# Side-chain replacements in a minibinder for the molybdopterin synthase catalytic subunit

The target is the catalytic subunit of molybdopterin synthase, an enzyme of molybdenum cofactor biosynthesis.

Target sequence: MIRILVSDAPIDLGEEMRLAGDDGALATFTGTVRADDGVSELMLEHYPGATERALQALAEEATGRWSLSRATIVHRVGAMVPGDRIVFVAAGAAHRQAALDACAFLIDRLKTDAPFWKREQVGGQHRWVERRDSDDASAAKWQH

Starting minibinder, 89 residues: SKEEILEKIVKLMEKYMKKAGVSDEEIEELLKNVKVAAKKIAGESMKVFKSLMKEQAEQLIKLYVKDEKLRDEFAEKLKKILEEYPNDN

A model of the two together, with the target as the first chain:
């Protein structure tokens, strides 16, 4: 079962954990907005339809590769501050290692495969953020 | 103008998405959202606007166009569109 949600609502971890129920191993990841380098606000935008389809395709790839019973990607968009939950990923599989590897794969690949664009506020000034080389390297390790 | 750049990029994206067999409904949906995104960055300098539009257009086309030759053709034509409009501060 694949669950994809892109929303400006706060992520309800309790509900998402309940929905991710599994007959084996479940690996989860929760990302939060960091306060690195004086960032005071993050505005994240997506491409409705296109972003969700990219995440769906990614979850389908992971499901096929690790025989997942569950793949969940919930991504928050809109205005956020440090400490806000920005993403929740869950991967359910029969065995621990498959669940852990699939969860890591989803996290690494969503940074490069899903179309988002973001603006950070630092010292009252807005900056558009470009994709980093470290994100590309993290995603590339899963190509084989 | 930024509006002229946007119109040319949208037409180019439509052309290559059609070549890849993307439905008219999906094309219309994506290009509507590309226009919304462009309006949100229209206040940036021409240099920043062009950089963001290039990055976003190339990322989006990769979702729909899998043929590497078509992707390369798109990128080359996109570069030519952006070169027609100087960064002008």

The site spans the target's helical Ala50, Arg53 and Ala54, its strand residues Glu45, Trp117 and Trp128, and loops bearing Tyr47, Pro115, Glu130 and Arg131. The binder meets it mainly with its second and third helices.

All structures and binding outcomes here come from computation, not from experiment. Each design is made from and compared with the baseline, the best design so far.

## Proline for Glu29, arginine for Val34

Proline in place of Glu29 and arginine in place of Val34, both in the binder's second helix, weaken predicted binding. Arg34 rests against the target's Tyr47, which valine only grazes, but position 29 loses its salt bridge to Arg53. The binder's Gln56 and Gln59 also lose hydrogen bonds. Proline may disturb the helix, although its effect is not isolated. The baseline stands.

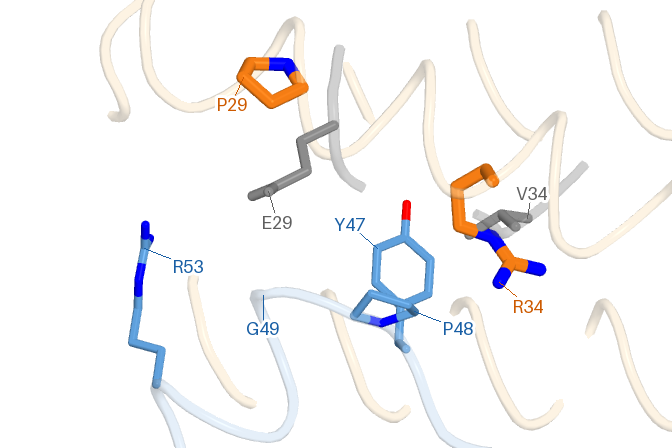
Proline for Glu29 and arginine for Val34 near Tyr47 and Arg53, with old side chains gray, new ones orange and target residues blue. In every panel, a dashed line is a polar contact in that particular model; the discussion ignores those that don't recur across predictions.

## Leucine for Gln59

With leucine in place of Gln59, in the third helix, predicted binding is about the same. Leucine keeps contact with the target's Pro115 and reaches Asp113, but cannot make glutamine's hydrogen bond to the Ala114 backbone. Contacts gained along the third helix may offset others lost along the second. Gln59 stays.

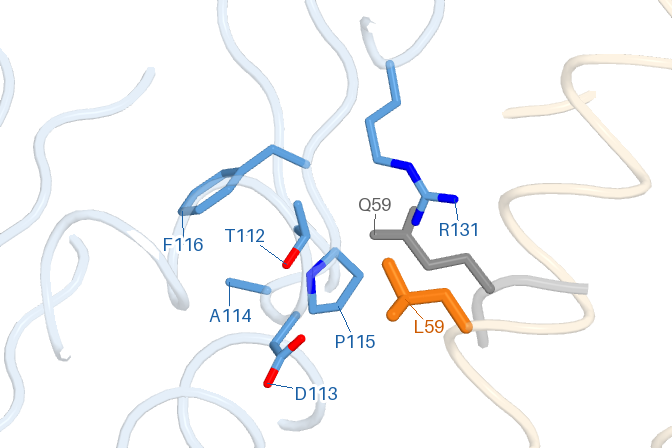
Leucine for Gln59 beside the target's Asp113, Ala114 and Pro115.

## Glycine for Asn33, tryptophan for Tyr64

Predicted binding is weaker with glycine in place of Asn33 and tryptophan in place of Tyr64. Glycine gives up packing and a backbone hydrogen bond at the target's Pro48, and may loosen the second helix. In the third, tryptophan merely brushes Arg53, much as tyrosine does, offering little in return. Neither is kept.

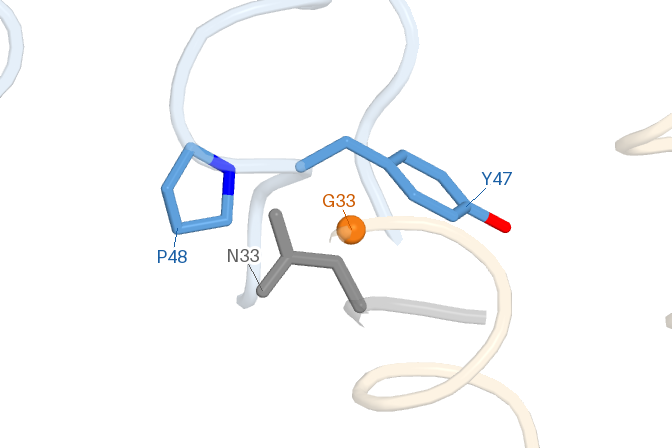
Glycine for Asn33 beside the target's Tyr47 and Pro48.

## Isoleucine for Leu63

Isoleucine in place of Leu63 strengthens predicted binding. This third-helix position keeps its contacts with the target's Ala54 and Pro115 and adds Ala50 and Arg53, against which the binder's Tyr64 also settles. Branching nearer the backbone seems to suit this surface, enough to outweigh losing the Glu29 salt bridge and Asn33's contacts with Pro48. This design becomes the baseline.

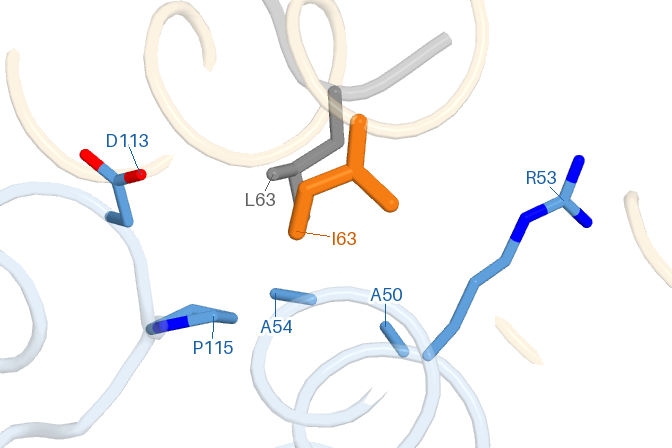
Isoleucine for Leu63 among the target's Ala50, Arg53, Ala54 and Pro115.

## Asparagine for Gln56, phenylalanine for Ile63

Asparagine in place of Gln56 and phenylalanine in place of Ile63 make predicted binding far weaker. In the baseline, third-helix Gln56 hydrogen-bonds to the target's Tyr47 and lies against Trp117. Asparagine may fall short, or phenylalanine may crowd the surface around Ala54, but no reliable model of the complex emerges to show either. Both are dropped.

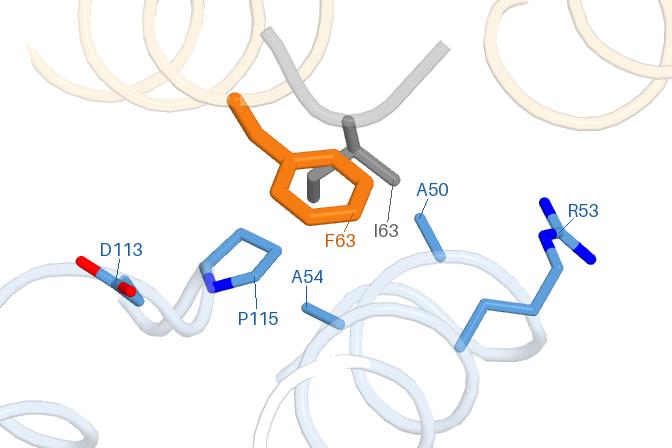
Phenylalanine for Ile63 with the target's Ala50, Arg53, Ala54 and Pro115.

## Lysine for Glu3

Lysine in place of Glu3 leaves predicted binding essentially unchanged. Neither side chain makes lasting contact with the target from this first-helix position, which probably explains why reversing the charge matters so little. The baseline keeps Glu3.

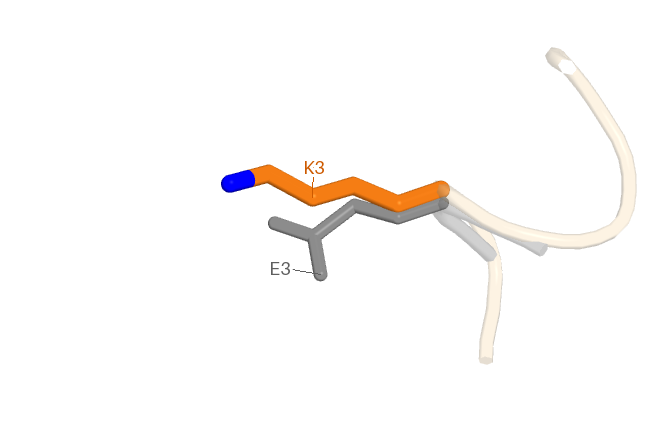
Lysine for Glu3, with no target residue near enough to draw.

## Leucine for Ile41, arginine for Glu55

Predicted binding grows stronger with leucine in place of Ile41 and arginine in place of Glu55. From the second helix, leucine touches the target's Trp117 as well as isoleucine's partner, Trp128. In the third, arginine still lies against the target's Arg131, but loses glutamate's hydrogen bond to its backbone and brings like charges together. Fuller coverage of the tryptophans is a plausible explanation, though the paired change cannot establish it. Both enter the baseline.

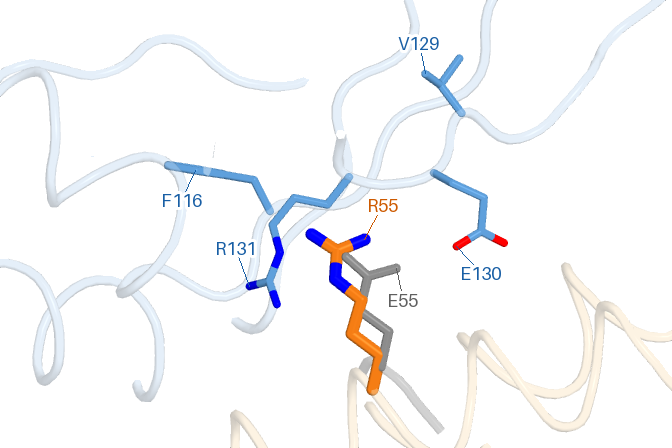
Arginine for Glu55 beside the target's Glu130 and Arg131.

## Methionine for Leu52, isoleucine for Gln59

Methionine in place of Leu52, together with isoleucine in place of Gln59, gives stronger predicted binding. Third-helix position 52 stays on the target's Trp128 and exchanges Glu130 for Trp117, a suitable partner for a flexible, sulfur-bearing chain. Isoleucine retains Pro115 while forfeiting hydrogen bonds to the Thr112 and Ala114 backbone. Nonpolar packing appears to repay that loss, and both replacements carry forward.

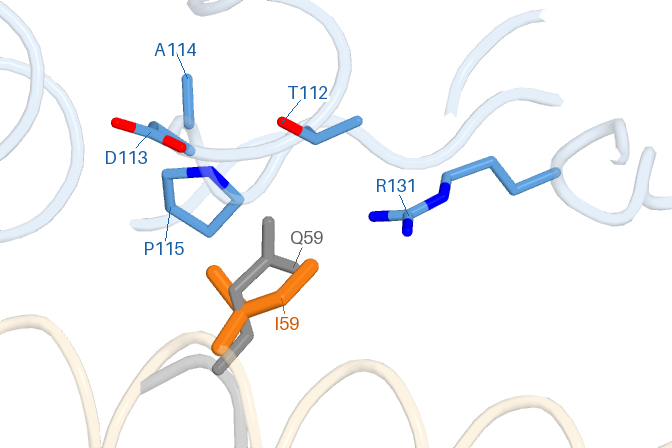
Isoleucine for Gln59 near the target's Thr112, Ala114 and Pro115.

## Glutamine for Asn33, methionine for Leu41

Glutamine in place of Asn33 and methionine in place of Leu41 make little difference to predicted binding. Glutamine keeps contact with the target's Tyr47 and adds a hydrogen bond to the Pro48 backbone, while methionine covers the same tryptophans as leucine. The binder's Lys40 stops packing against Glu45, perhaps cancelling any gain. Neither is adopted.

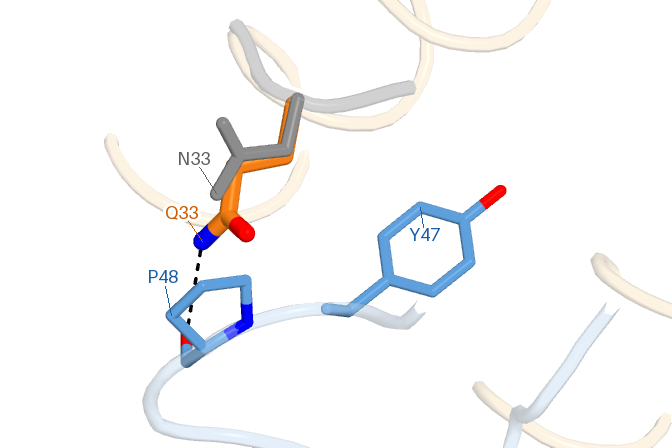
Glutamine for Asn33 beside the target's Tyr47 and Pro48.

## Histidine for Gln56

Predicted binding holds about level with histidine in place of Gln56. Histidine reproduces the hydrogen bond to the target's Tyr47 and the packing against Tyr47 and Trp117, suggesting that its polar ring can do the amide's job. Glutamine remains in the baseline.

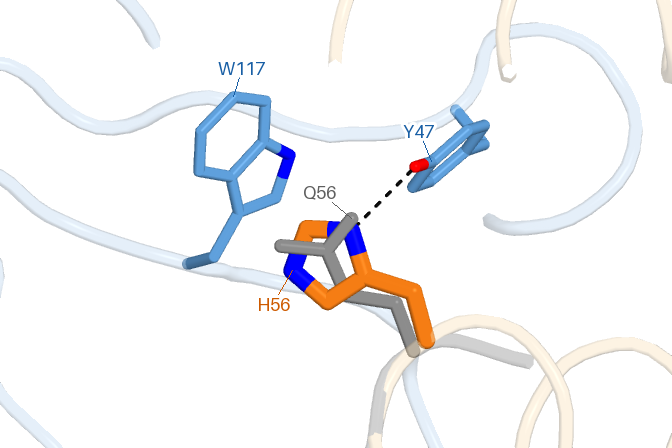
Histidine for Gln56 with the target's Tyr47 and Trp117.

## Alanine for Leu30, aspartate for Glu44, lysine for Ile59

With alanine in place of Leu30, aspartate in place of Glu44 and lysine in place of Ile59, predicted binding is much weaker. Second-helix position 30 loses the target's Tyr47, and loop position 44 keeps its hydrogen bond to Trp128 but not its packing. Lysine still touches Pro115, whereas the binder's Leu60 no longer does. Thinner nonpolar contact may be responsible, and a restored salt bridge from Glu29 to the target's Arg53 does not compensate. The design is discarded.

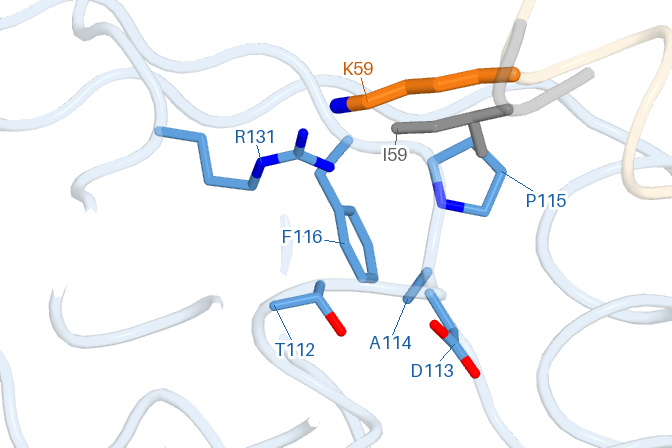
Lysine for Ile59 near the target's Asp113, Pro115 and Arg131.

## Glutamate for Arg55

Glutamate in place of Arg55, a return to the starting residue, scarcely alters predicted binding. It restores the hydrogen bond to the backbone of the target's Arg131 and removes the like-charge pairing, so the contacts do not explain the lack of gain. The result hints that Leu41 accounts for the earlier joint improvement. Arg55 stays.

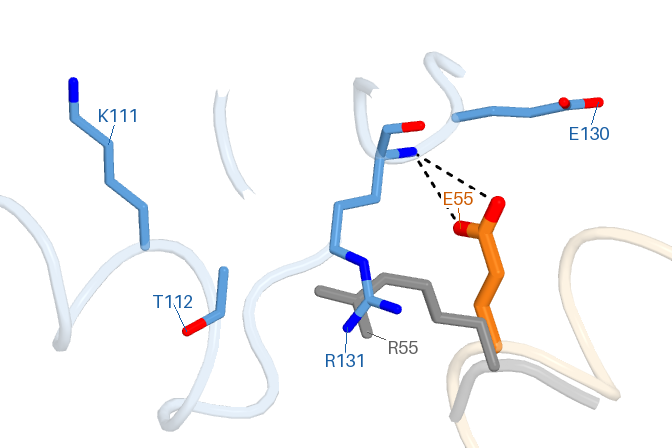
Glutamate for Arg55 near the target's Lys111, Glu130 and Arg131.

## Glutamine for Asn33, lysine for Val48, valine for Ile59

Glutamine in place of Asn33, lysine in place of Val48 and valine in place of Ile59 strengthen predicted binding. Where third-helix Val48 only skims the target's Glu130, the longer lysine lies against Glu130 and Trp128 and hydrogen-bonds to the latter's backbone. Gln33 bonds to the Pro48 backbone, and Val59 retains Pro115. Lysine's reach may matter, but no replacement is isolated. All three join the baseline.

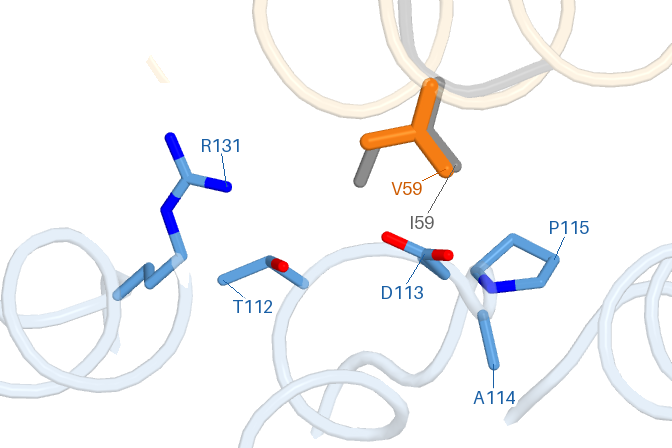
Valine for Ile59 near the target's Asp113, Ala114 and Pro115.

## Valine for Arg55, tyrosine for Gln56, glycine for Leu60

Predicted binding weakens sharply with valine in place of Arg55, tyrosine in place of Gln56 and glycine in place of Leu60. The complex is too uncertain for new contacts to be read. Glycine removes a side chain that spans the target's Tyr47 and Pro115, tyrosine may overfill glutamine's space, and valine is short for reaching Arg131. The baseline is retained.

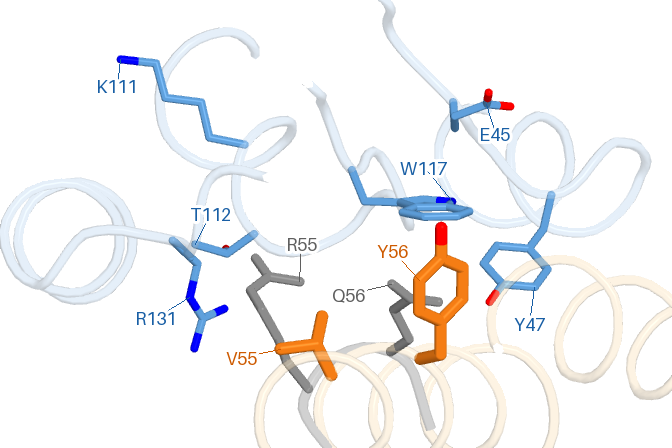
Tyrosine for Gln56 and valine for Arg55, overlaid on the baseline pose near the target's Tyr47, Trp117 and Arg131.

## Isoleucine for Ala37, glutamate for Leu60

Isoleucine in place of Ala37 and glutamate in place of Leu60 yield far weaker predicted binding, with no dependable bound arrangement. Second-helix Ala37 sits against the target's Tyr47 and Trp117, where isoleucine may lack room. Glutamate would bring charge onto the largely nonpolar surface that leucine covers. Neither is carried forward.

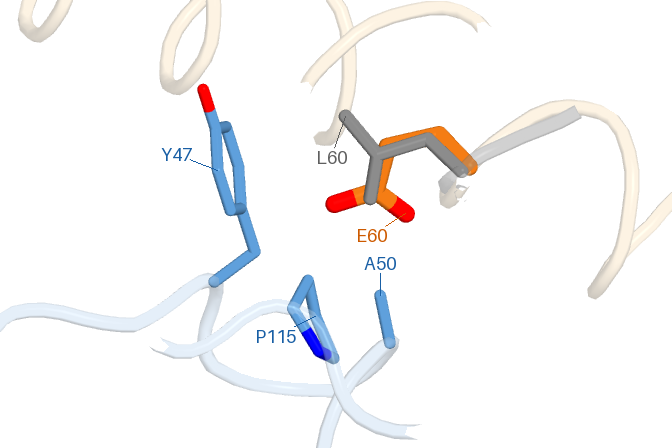
Glutamate for Leu60, overlaid on the baseline pose near the target's Tyr47, Ala50 and Pro115.

## Tyrosine for Ala37, valine for Gln56

With tyrosine in place of Ala37 and valine in place of Gln56, predicted binding is much weaker. Tyrosine meets the same target rings as alanine, but with far more bulk to accommodate. Valine still touches Tyr47, yet loses the hydrogen bond and the Trp117 contact. Either change could be costly, and both are set aside.

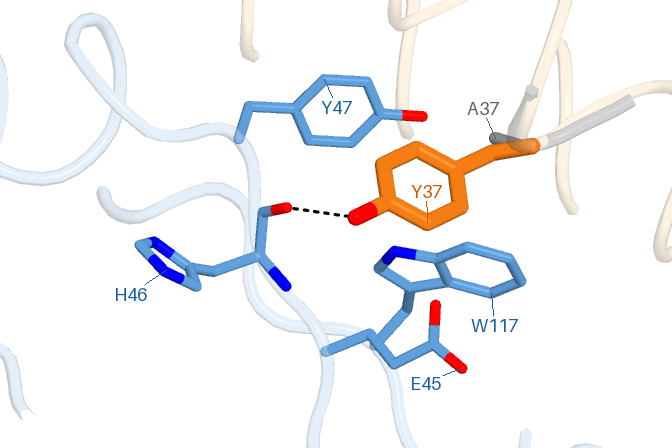
Tyrosine for Ala37 beside the target's Tyr47 and Trp117.

## What the target wants from a binder

The best design carries Gln33, Leu41, Lys48, Met52, Arg55, Val59 and Ile63. Its predicted binding is far stronger than the starting design's, and its interface is modelled with confidence.

Final sequence: SKEEILEKIVKLMEKYMKKAGVSDEEIEELLKQVKVAAKKLAGESMKKFKSMMKRQAEVLIKIYVKDEKLRDEFAEKLKKILEEYPNDN

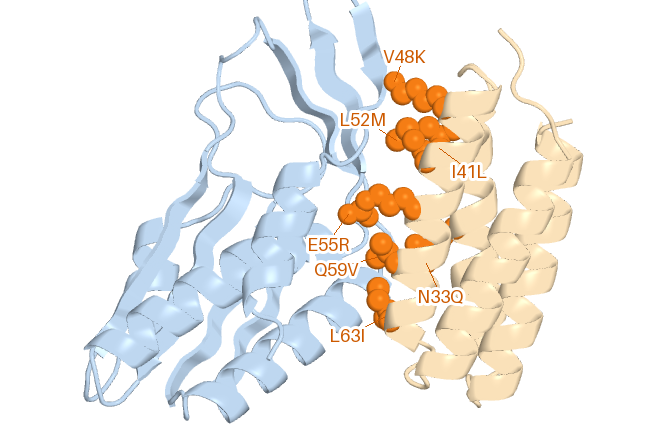
The final complex, with the target pale blue, the binder pale orange and side chains that differ from the start as orange spheres.

The predictions favor close, largely nonpolar coverage of the target's rings. The binder's Leu30, small Ala37 and Leu60 surround Tyr47, while Leu41 spans Trp117 and Trp128, and Met52 rests on Trp128. Aliphatic side chains at 59, 60 and 63 cover Pro115, with isoleucine preferred to leucine at 63.

Among polar positions, the predictions favor glutamine or histidine at 56, hydrogen-bonded to the target's Tyr47. The best design also reaches the target backbone with the long side chains of Gln33 and Lys48, and pairs its Glu26 and Lys40 with the target's Arg53 and Glu45. Binder positions 3 and 55 tolerate either charge.

The predictions discourage proline or glycine within the contacting helices, bulk at 37, phenylalanine at 63, shorter side chains at 30 and 44, charge at 59 or 60, and asparagine, valine or tyrosine at 56. Each of these appears only alongside other replacements, so its individual cost remains uncertain.